# Mutating a minibinder against a DUF3467 domain-containing protein

The starting design is an 89-residue minibinder that lays its first strand alongside a strand of its target, a DUF3467 domain-containing protein from Phycisphaerales. Two binder helices pack against neighboring parts of the target.

Target sequence: MRHERTKGTSMSQAPQPNPQQGGQQMQIRIDESKMHSSYANTIRTSTTADEIILDFGLNLPVQQGPNQPAAMNFQVGSRVIMNWVGAKRLAMSLSQAVNAFEQRYGEIDLNQKQPKQQG

Starting design: EIYIKFILLQPSGMSLKELAKIIKELIEQVRKSKDKEEKINLLQQMLMFLAMYKMRAIEEGEEDNEEFKKLKKIFEKFLKENGAKFEVN

In silico complex, binder last:
């Protein structure tokens, strides 16, 4: 008997036309007063039926005694949680951004060695 | 169901040989362990090192690495035996 989750969906918002008539202008403000920055070399994902959790953090070696196997400590810097609709939109947007970058600057080659000859 | 995955953004700097040795040592510790919580913790370590192994293998142009496939199969068997929901790419 594990845990019970009853929450299914979150509300979505539709964009609205920007009313520029009259004397008031609507603007987007970026408030960074609650932000902090952290470096991440690894992401730990945790998924449920309702959402994905993205733990951005550092995968760091742990000093061990001579008779113990090496171990890693994953130090979480920040956690972002989104529902699956949001996650899908993020994945699509990231794919488009990477494709645009590659169109402009060349394919990102994850292989550090030169292309191997066909064998 | 909940499953856990690690996505590496940067190389680890460890060689394939070093990573394989660590993974094999973890395999033996899982086999010896009689405590399920300890096994789950060991399997999470194996997940991390398998992800590191895969990234390093790709960097070295070893996309079809047989050692990785063998170690991954053992890991997947442990996952089934322990009901652990981890995923390796």
């Amino acid at each position: 008997m594990r845990h019970e989750r009853t929450k299914g969906t979150s509300m979505s918002q539709a964009p609205q036309p920007n009313p520029q008539q009259g004397g008031q202008q609507m603007q987007i403000r970026i408030d960074e007063s609650k932000m902090h920055s952290s470096y991440a070399n690894t992401i730990r994902t945790s998924t449920t039926a309702d959402e994905i959790i993205l733990d951005f953090g550092l995968n760091l070696p742990v000093q061990q005694g001579p008779n113990q196997p090496a171990a890693m400590n994953f130090q979480v810097g920040s956690r972002v949680i989104m529902n699956w609709v949001g996650a899908k939109r993020l994945a699509m947007s990231l794919s488009q951004a990477v494709n645009a970058f590659e169109q402009r600057y060349g394919e990102i080659d994850l292989n550090q060695k030169q292309p191997k000859q066909q064998g | 169901e909940i499953y856990i995955k690690f996505i590496l953004l940067q190389p680890s700097g460890m060689s394939l040989k070093e990573l394989a040795k660590i993974i094999k040592e973890l395999i033996e510790q899982v086999r010896k362990s009689k405590d399920k919580e300890e096994k789950i913790n060991l399997l999470q370590q194996m997940l991390m090192f398998l992800a590191m192994y895969k990234m390093r293998a790709i960097e070295e142009g070893e996309e079809d690495n047989e050692e990785f496939k063998k170690l991954k199969k053992i890991f997947e068997k442990f996952l089934k035996e322990n009901g652990a929901k981890f995923e390796v790419n």

The paired strand and the loop after it run along target residues Y39 to T47. The helices cover the target's P69 to F74, and the end of the second reaches its L110 to Q112.

All structures and outcomes here are computed, not measured, with each change in binding taken from how a prediction model scores the interface. Every mutation is in the binder, and each variant is compared with the parent sequence, the best design up to that point.

## Q to E at position 10

The binder's Q10, in the loop after the first strand, hydrogen bonds to the target's Y39 and rests against Y39 and N41. What happens when its amide becomes an acid?

The calculation favors the variant, which becomes the parent sequence. E10 makes the same contacts, so they do not explain the gain, though a carboxylate may accept the hydrogen bond more readily.

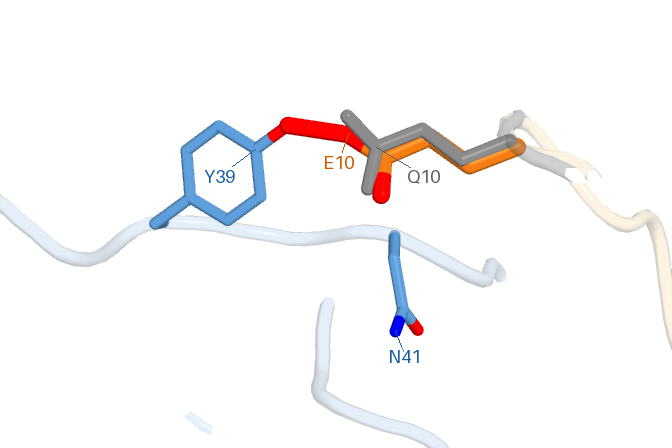
Q to E at position 10 beside target Y39 and N41, with the old side chain gray, the new one orange and target residues blue. Each close-up shows one of several predicted models, with close polar atoms joined by dashes; the text follows the consensus of the predictions, so the two can differ.

## I to M at position 7

In the first strand, the binder's I7 pairs its backbone with target I43 and packs against T45. Can another hydrophobic residue stand in?

The variant is far inferior by the score, and the model cannot place it with confidence. Branched isoleucine suits strands, and flexible methionine may support the pairing less well.

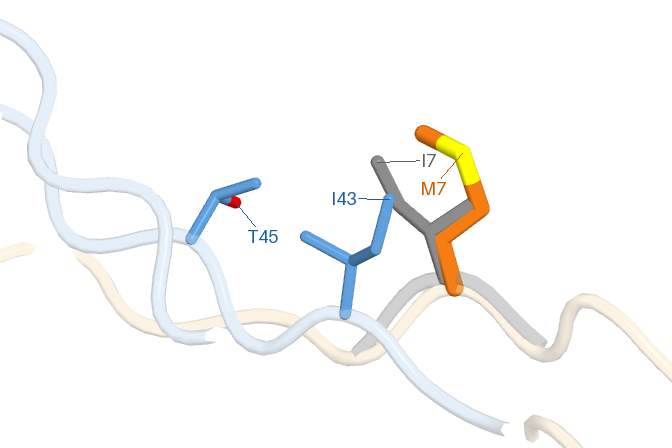
I to M at position 7, with target I43 and T45.

## E to L at position 10

The binder's E10 hydrogen bonds to target Y39 and lies against Y39 and N41. How does a nonpolar side chain fare here?

It is strongly disfavored by the calculation. L10 still touches N41 but loses Y39 altogether, and an extra hydrogen bond from binder Y3 to target T47 does not compensate. The position probably needs a polar partner for Y39.

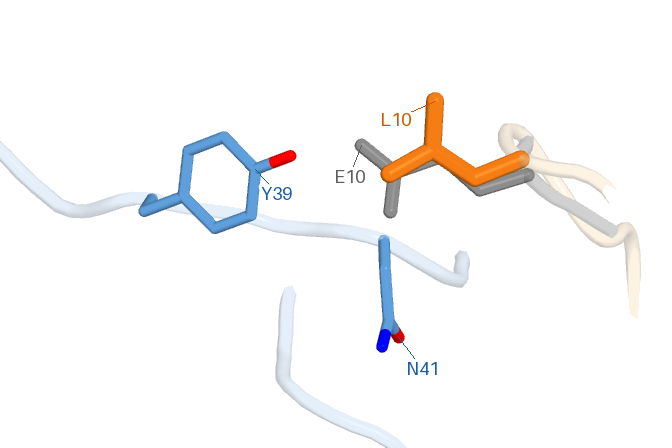
E to L at position 10, with target Y39 and N41.

## Y to E at position 3, K to S at 5, I to F at 58, E to I at 59

Binder Y3 and K5 pair with the backbone of target T47 and T45. In the second helix, I58 grazes target L110 and N111, while E59 packs against Q112 and shares a backbone hydrogen bond with it. What comes of changing both regions?

By the score, this variant is far inferior, and its binding mode is uncertain. No single mutation can be blamed.

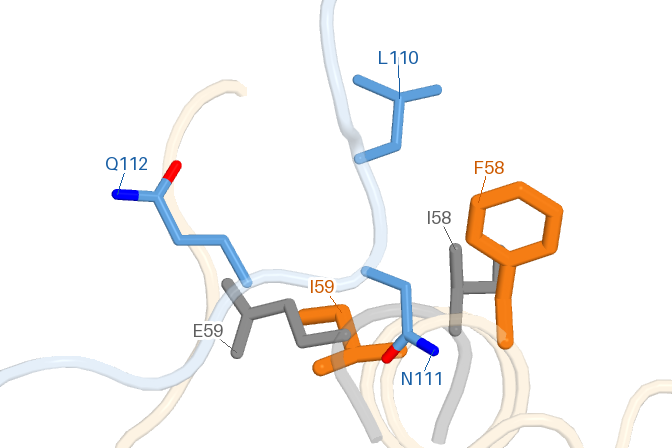
E to I at position 59 and I to F at 58, with target L110, N111 and Q112.

## L to P at position 8, M to L at 14, Q to E at 44, E to I at 59

Binder L8 ends the first strand against target T42, and E59 holds target Q112. Neither M14, in a loop, nor Q44, in the second helix, touches the target consistently. How does this combination compare?

It is superior by the score, and all four mutations enter the parent sequence. Binder E44 forms a salt bridge with target R44, I59 keeps the Q112 contacts, P8 only brushes N41 and T42, and L14 has no lasting contact. Binder E10 gains a backbone hydrogen bond to target N41, while F6 loses target T42 and M52 loses target M72. The salt bridge is a plausible contributor, but its effect is not isolated.

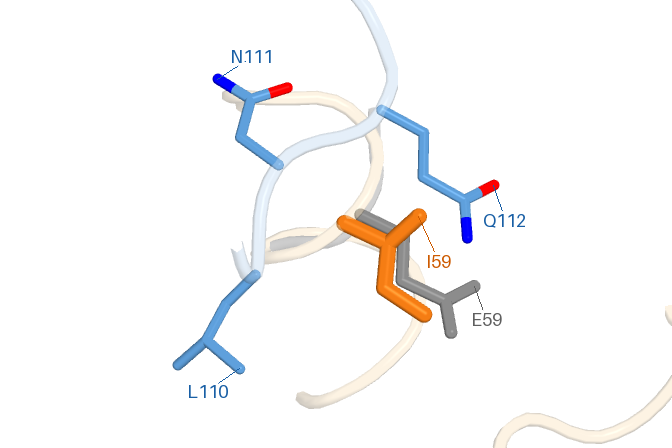
E to I at position 59, with target L110, N111 and Q112.

## K to S at position 5, E to K at 10, E to R at 44, I to L at 59

Binder K5 pairs with target T45, E10 bonds to Y39 and N41, E44 bridges to R44, and I59 holds Q112. What follows when two charges reverse alongside two other mutations?

The calculation heavily disfavors the variant and finds no reliable placement. An arginine facing the target's R44 could be repelled, and lysine may suit Y39 poorly, but the causes cannot be separated.

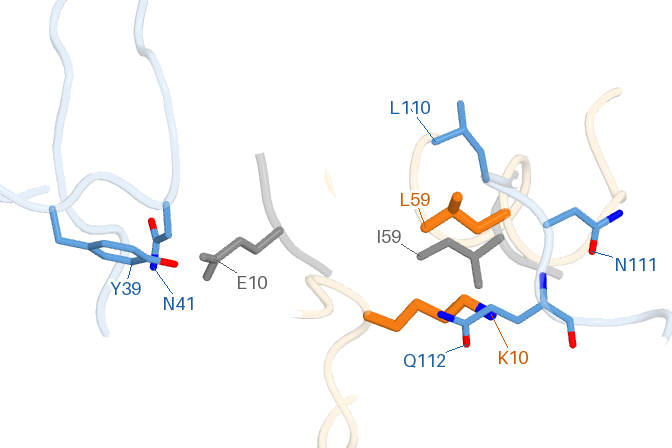
I to L at position 59 and E to K at 10, overlaid on the parent's pose, with target Y39, N41, L110, N111 and Q112.

## E to P at position 60

At the end of the second helix, binder E60 makes only glancing contact with target N111 and K113. What does proline do here?

The result is inferior by the score. P60 and I59 now pack against target N111, and binder R56 against target Q114, but I59 loses its hold on Q112 and E10 its backbone bond to N41. Proline's rigid ring probably shifts the backbone that met Q112.

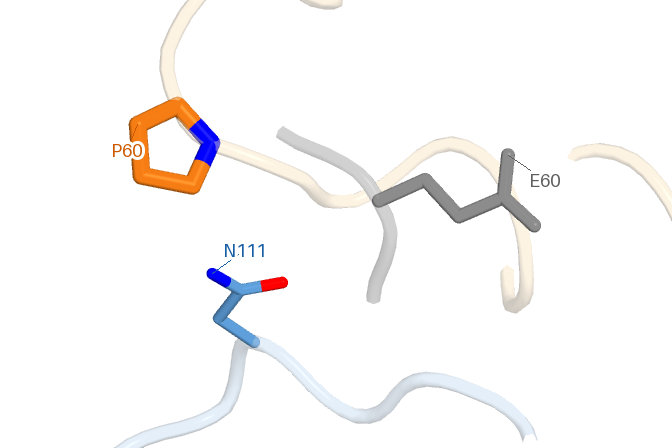
E to P at position 60 beside target N111, with the old binder overlaid on the new pose.

## K to R at position 5, F to D at 6, I to T at 7, I to T at 22

Binder K5 and I7 pair with target T45 and I43, and F6 lies against target R44 and F74. From the first helix, I22 touches target A70. How does a more polar surface do?

It is sharply disfavored by the calculation, with no dependable pose. Removing three hydrophobic side chains may cost too much packing, though no mutation is singled out.

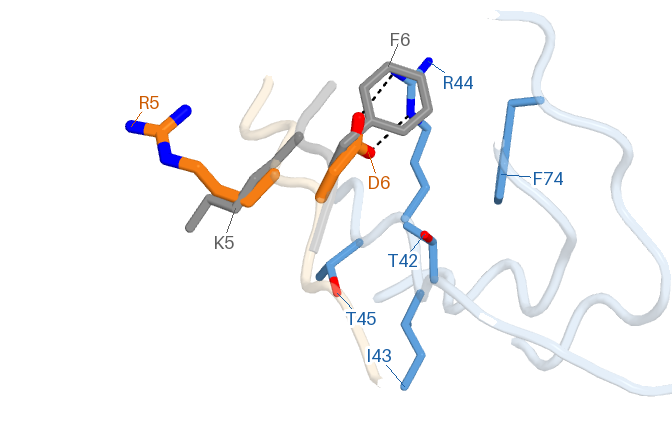
F to D at position 6 and K to R at 5, with target T42, I43, R44, T45 and F74.

## F to W at position 49

The binder's F49, in the second helix, covers target A70, A71 and M72. What is the effect of a larger ring?

The calculation disfavors it. W49 keeps A70 and M72 but loses A71, while binder Q45 also loses A71 and M48 loses target F74. The extra bulk seems to disturb the neighboring packing.

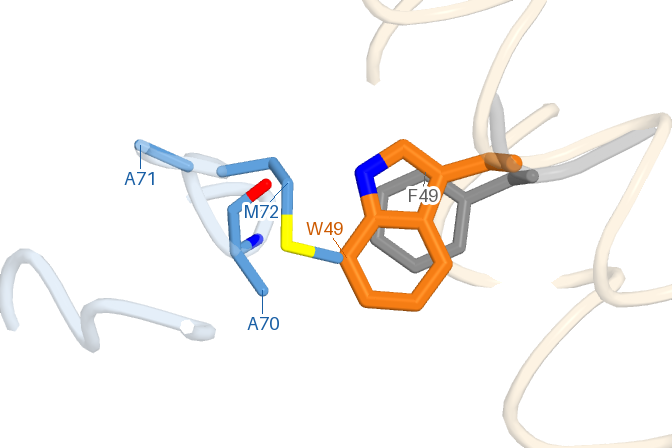
F to W at position 49, with target A70, A71 and M72.

## I to E at position 58

Binder I58 just skims target L110 and N111. Does a charge matter here?

The score is essentially level, so the parent sequence stays. E58 packs against L110, and this peripheral site appears to tolerate either side chain.

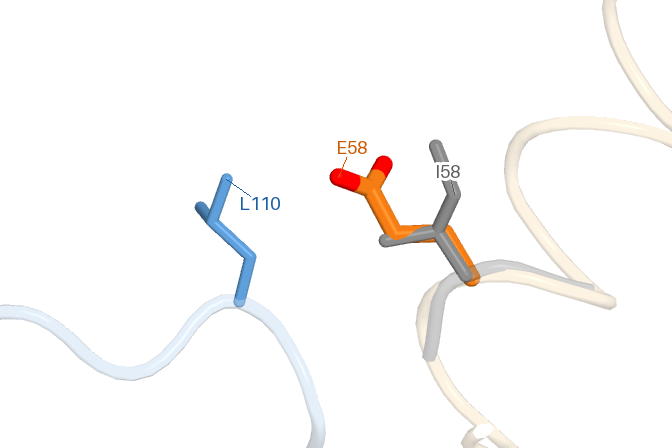
I to E at position 58, with target L110.

## L to D at position 9

Just past the first strand, binder L9 packs against target A40, N41, T42 and I43 and forms a backbone hydrogen bond with N41. How does a short acid compare?

It is far inferior by the score, and the model settles on no trustworthy arrangement. Aspartate likely removes a hydrophobic anchor and puts a charge where it is costly to bury.

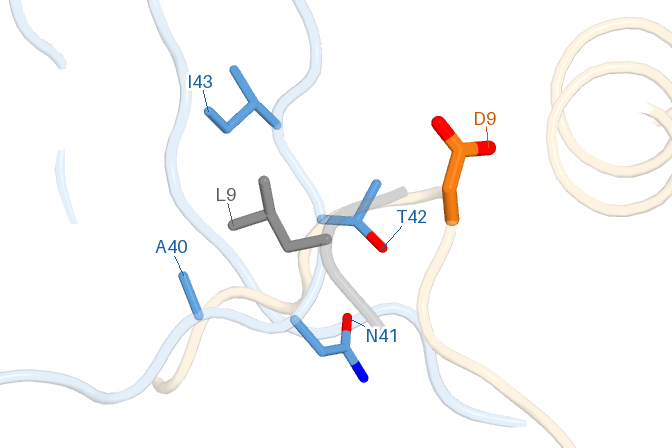
L to D at position 9, overlaid on the parent's pose, with target A40, N41, T42 and I43.

## I to Q at position 22

Binder I22 leans on target A70. What changes with an amide side chain?

The calculation is about neutral, and the mutation is not kept. Q22 still packs against A70 and adds a hydrogen bond to its backbone. Binder M52 regains target M72, but L26 loses target P69 and F49 loses A71, so gains and losses may cancel.

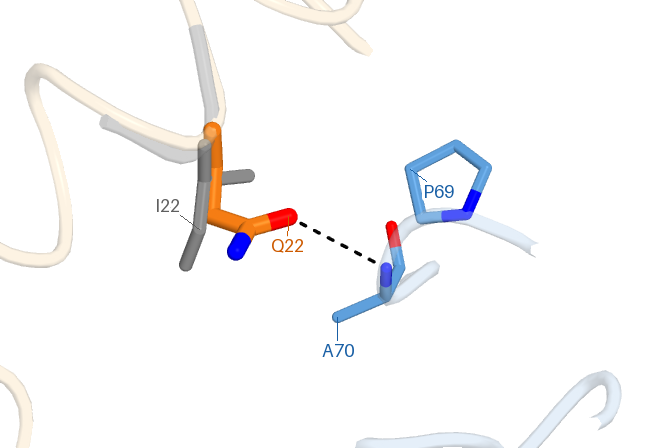
I to Q at position 22, with target P69 and A70.

## Y to I at position 3, I to E at 4, F to Q at 49, E to S at 60

Binder Y3 pairs with target T47, I4 packs against R44, F49 covers A70 to M72, and E60 hardly reaches N111 and K113. Where does this set land?

It is greatly disfavored by the calculation and cannot be positioned reliably. Lost hydrophobic packing at positions 4 and 49 is one possible cause among several.

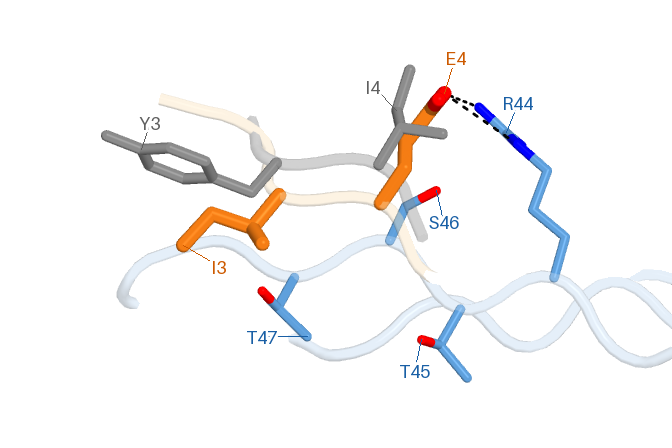
Y to I at position 3 and I to E at 4, with target R44, T45, S46 and T47.

## F to L at position 49

Binder F49 spans target A70, A71 and M72. How does a smaller hydrophobic residue perform?

Leucine is inferior by the score. It touches only M72, and binder I22 and L26 lose target A70 and P69. Since tryptophan also does worse, phenylalanine's size and shape appear to fit this patch best of the three.

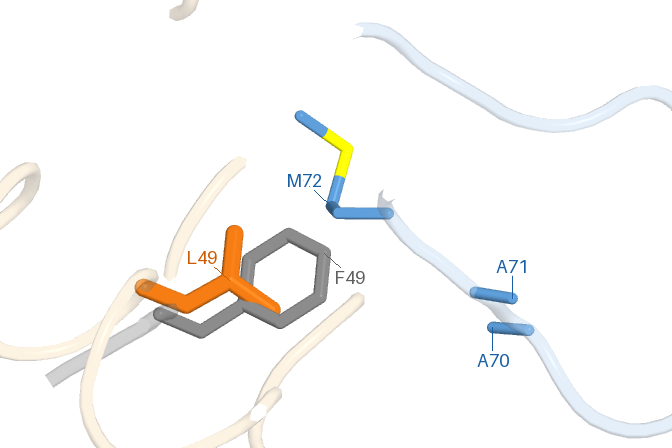
F to L at position 49, with target A70, A71 and M72.

## E to L at position 25

In the first helix, binder E25 rests on target P69. What does a nonpolar neighbor for that ring change?

The score hardly moves, and the parent sequence is retained. L25 makes the same contact, which suggests that this spot cares little about charge.

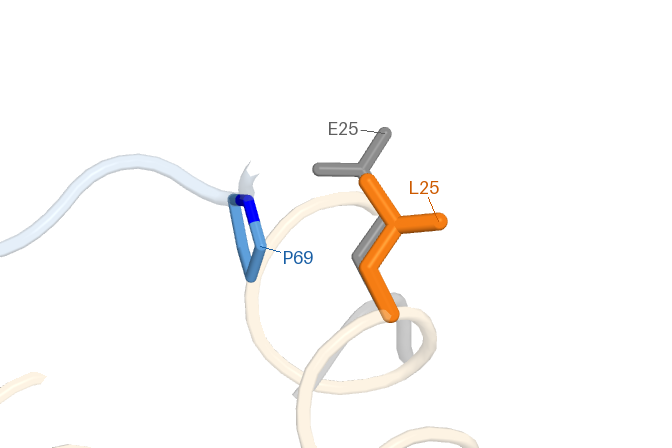
E to L at position 25, with target P69.

## K to S at position 5

Binder K5 pairs with target T45 through its backbone alone. What does serine do as the only mutation?

The calculation favors it, and it joins the parent sequence. S5 keeps the pairing and adds a hydrogen bond to T45, against which binder I7 now packs. The short hydroxyl side chain seems well placed to meet the threonine. The two earlier variants containing S5 probably suffered from their other mutations.

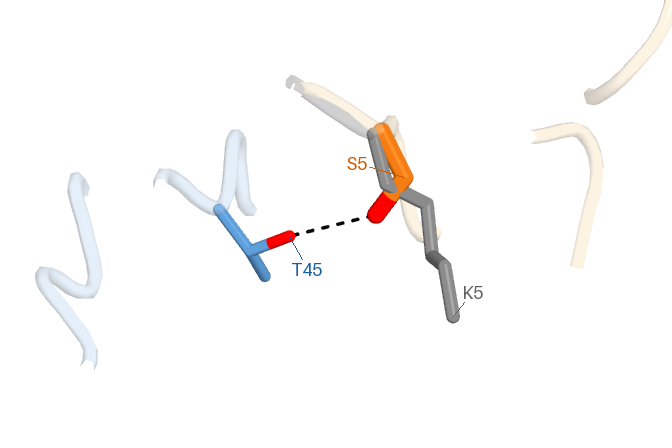
K to S at position 5, with target T45.

## Y to T at position 3, E to F at 10, E to V at 25, M to T at 48

Binder Y3 bonds to target T47, E10 bonds to Y39 and N41, and E25 lightly touches P69. From the second helix, M48 reaches target T42, N59, M72 and F74. How do these mutations fare together?

The variant is far inferior by the score, with no credible pose. F10, like L10, cannot offer a side-chain hydrogen bond to Y39, and threonine may be too short to replace M48, but neither effect is isolated.

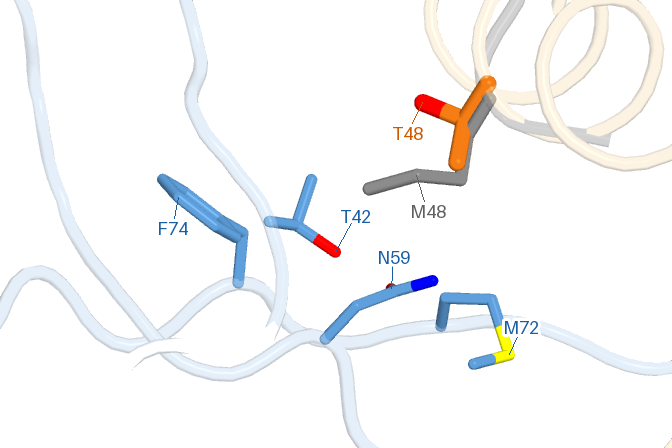
M to T at position 48, overlaid on the parent's pose, with target T42, N59, M72 and F74.

## The resulting design and what the target wants

The best design carries S5, P8, E10, L14, E44 and I59. It is far superior to the start by the score, and its interface is predicted with confidence.

Final sequence: EIYISFIPLEPSGLSLKELAKIIKELIEQVRKSKDKEEKINLLEQMLMFLAMYKMRAIIEGEEDNEEFKKLKKIFEKFLKENGAKFEVN

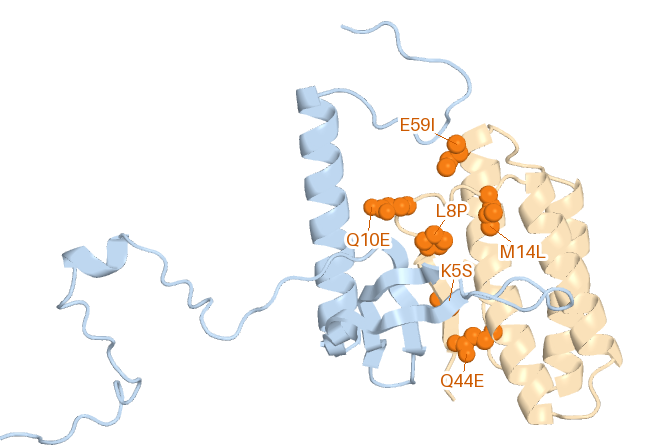
The final complex, with the target pale blue, the binder pale orange and side chains that differ from the start as orange spheres.

The predictions favor a binder whose positions 3, 5, 7, 9 and 10 pair with the target backbone from T47 to N41. Along that stretch they prefer serine at 5 for target T45, branched hydrophobic isoleucine at 7, leucine at 9 against target A40 to I43, and glutamate at 10 for target Y39.

Phenylalanine is the preferred residue at binder position 49, over target A70 to M72. Binder F6 and M48 pack against target F74, E44 bridges to target R44, and the backbone at 59 meets target Q112, although these positions change only in combinations. Positions 22, 25 and 58 each tolerate both the polar and the nonpolar residue compared there.

The predictions argue against methionine at 7, aspartate at 9, a nonpolar residue at 10, a larger or smaller replacement at 49, and proline at 60.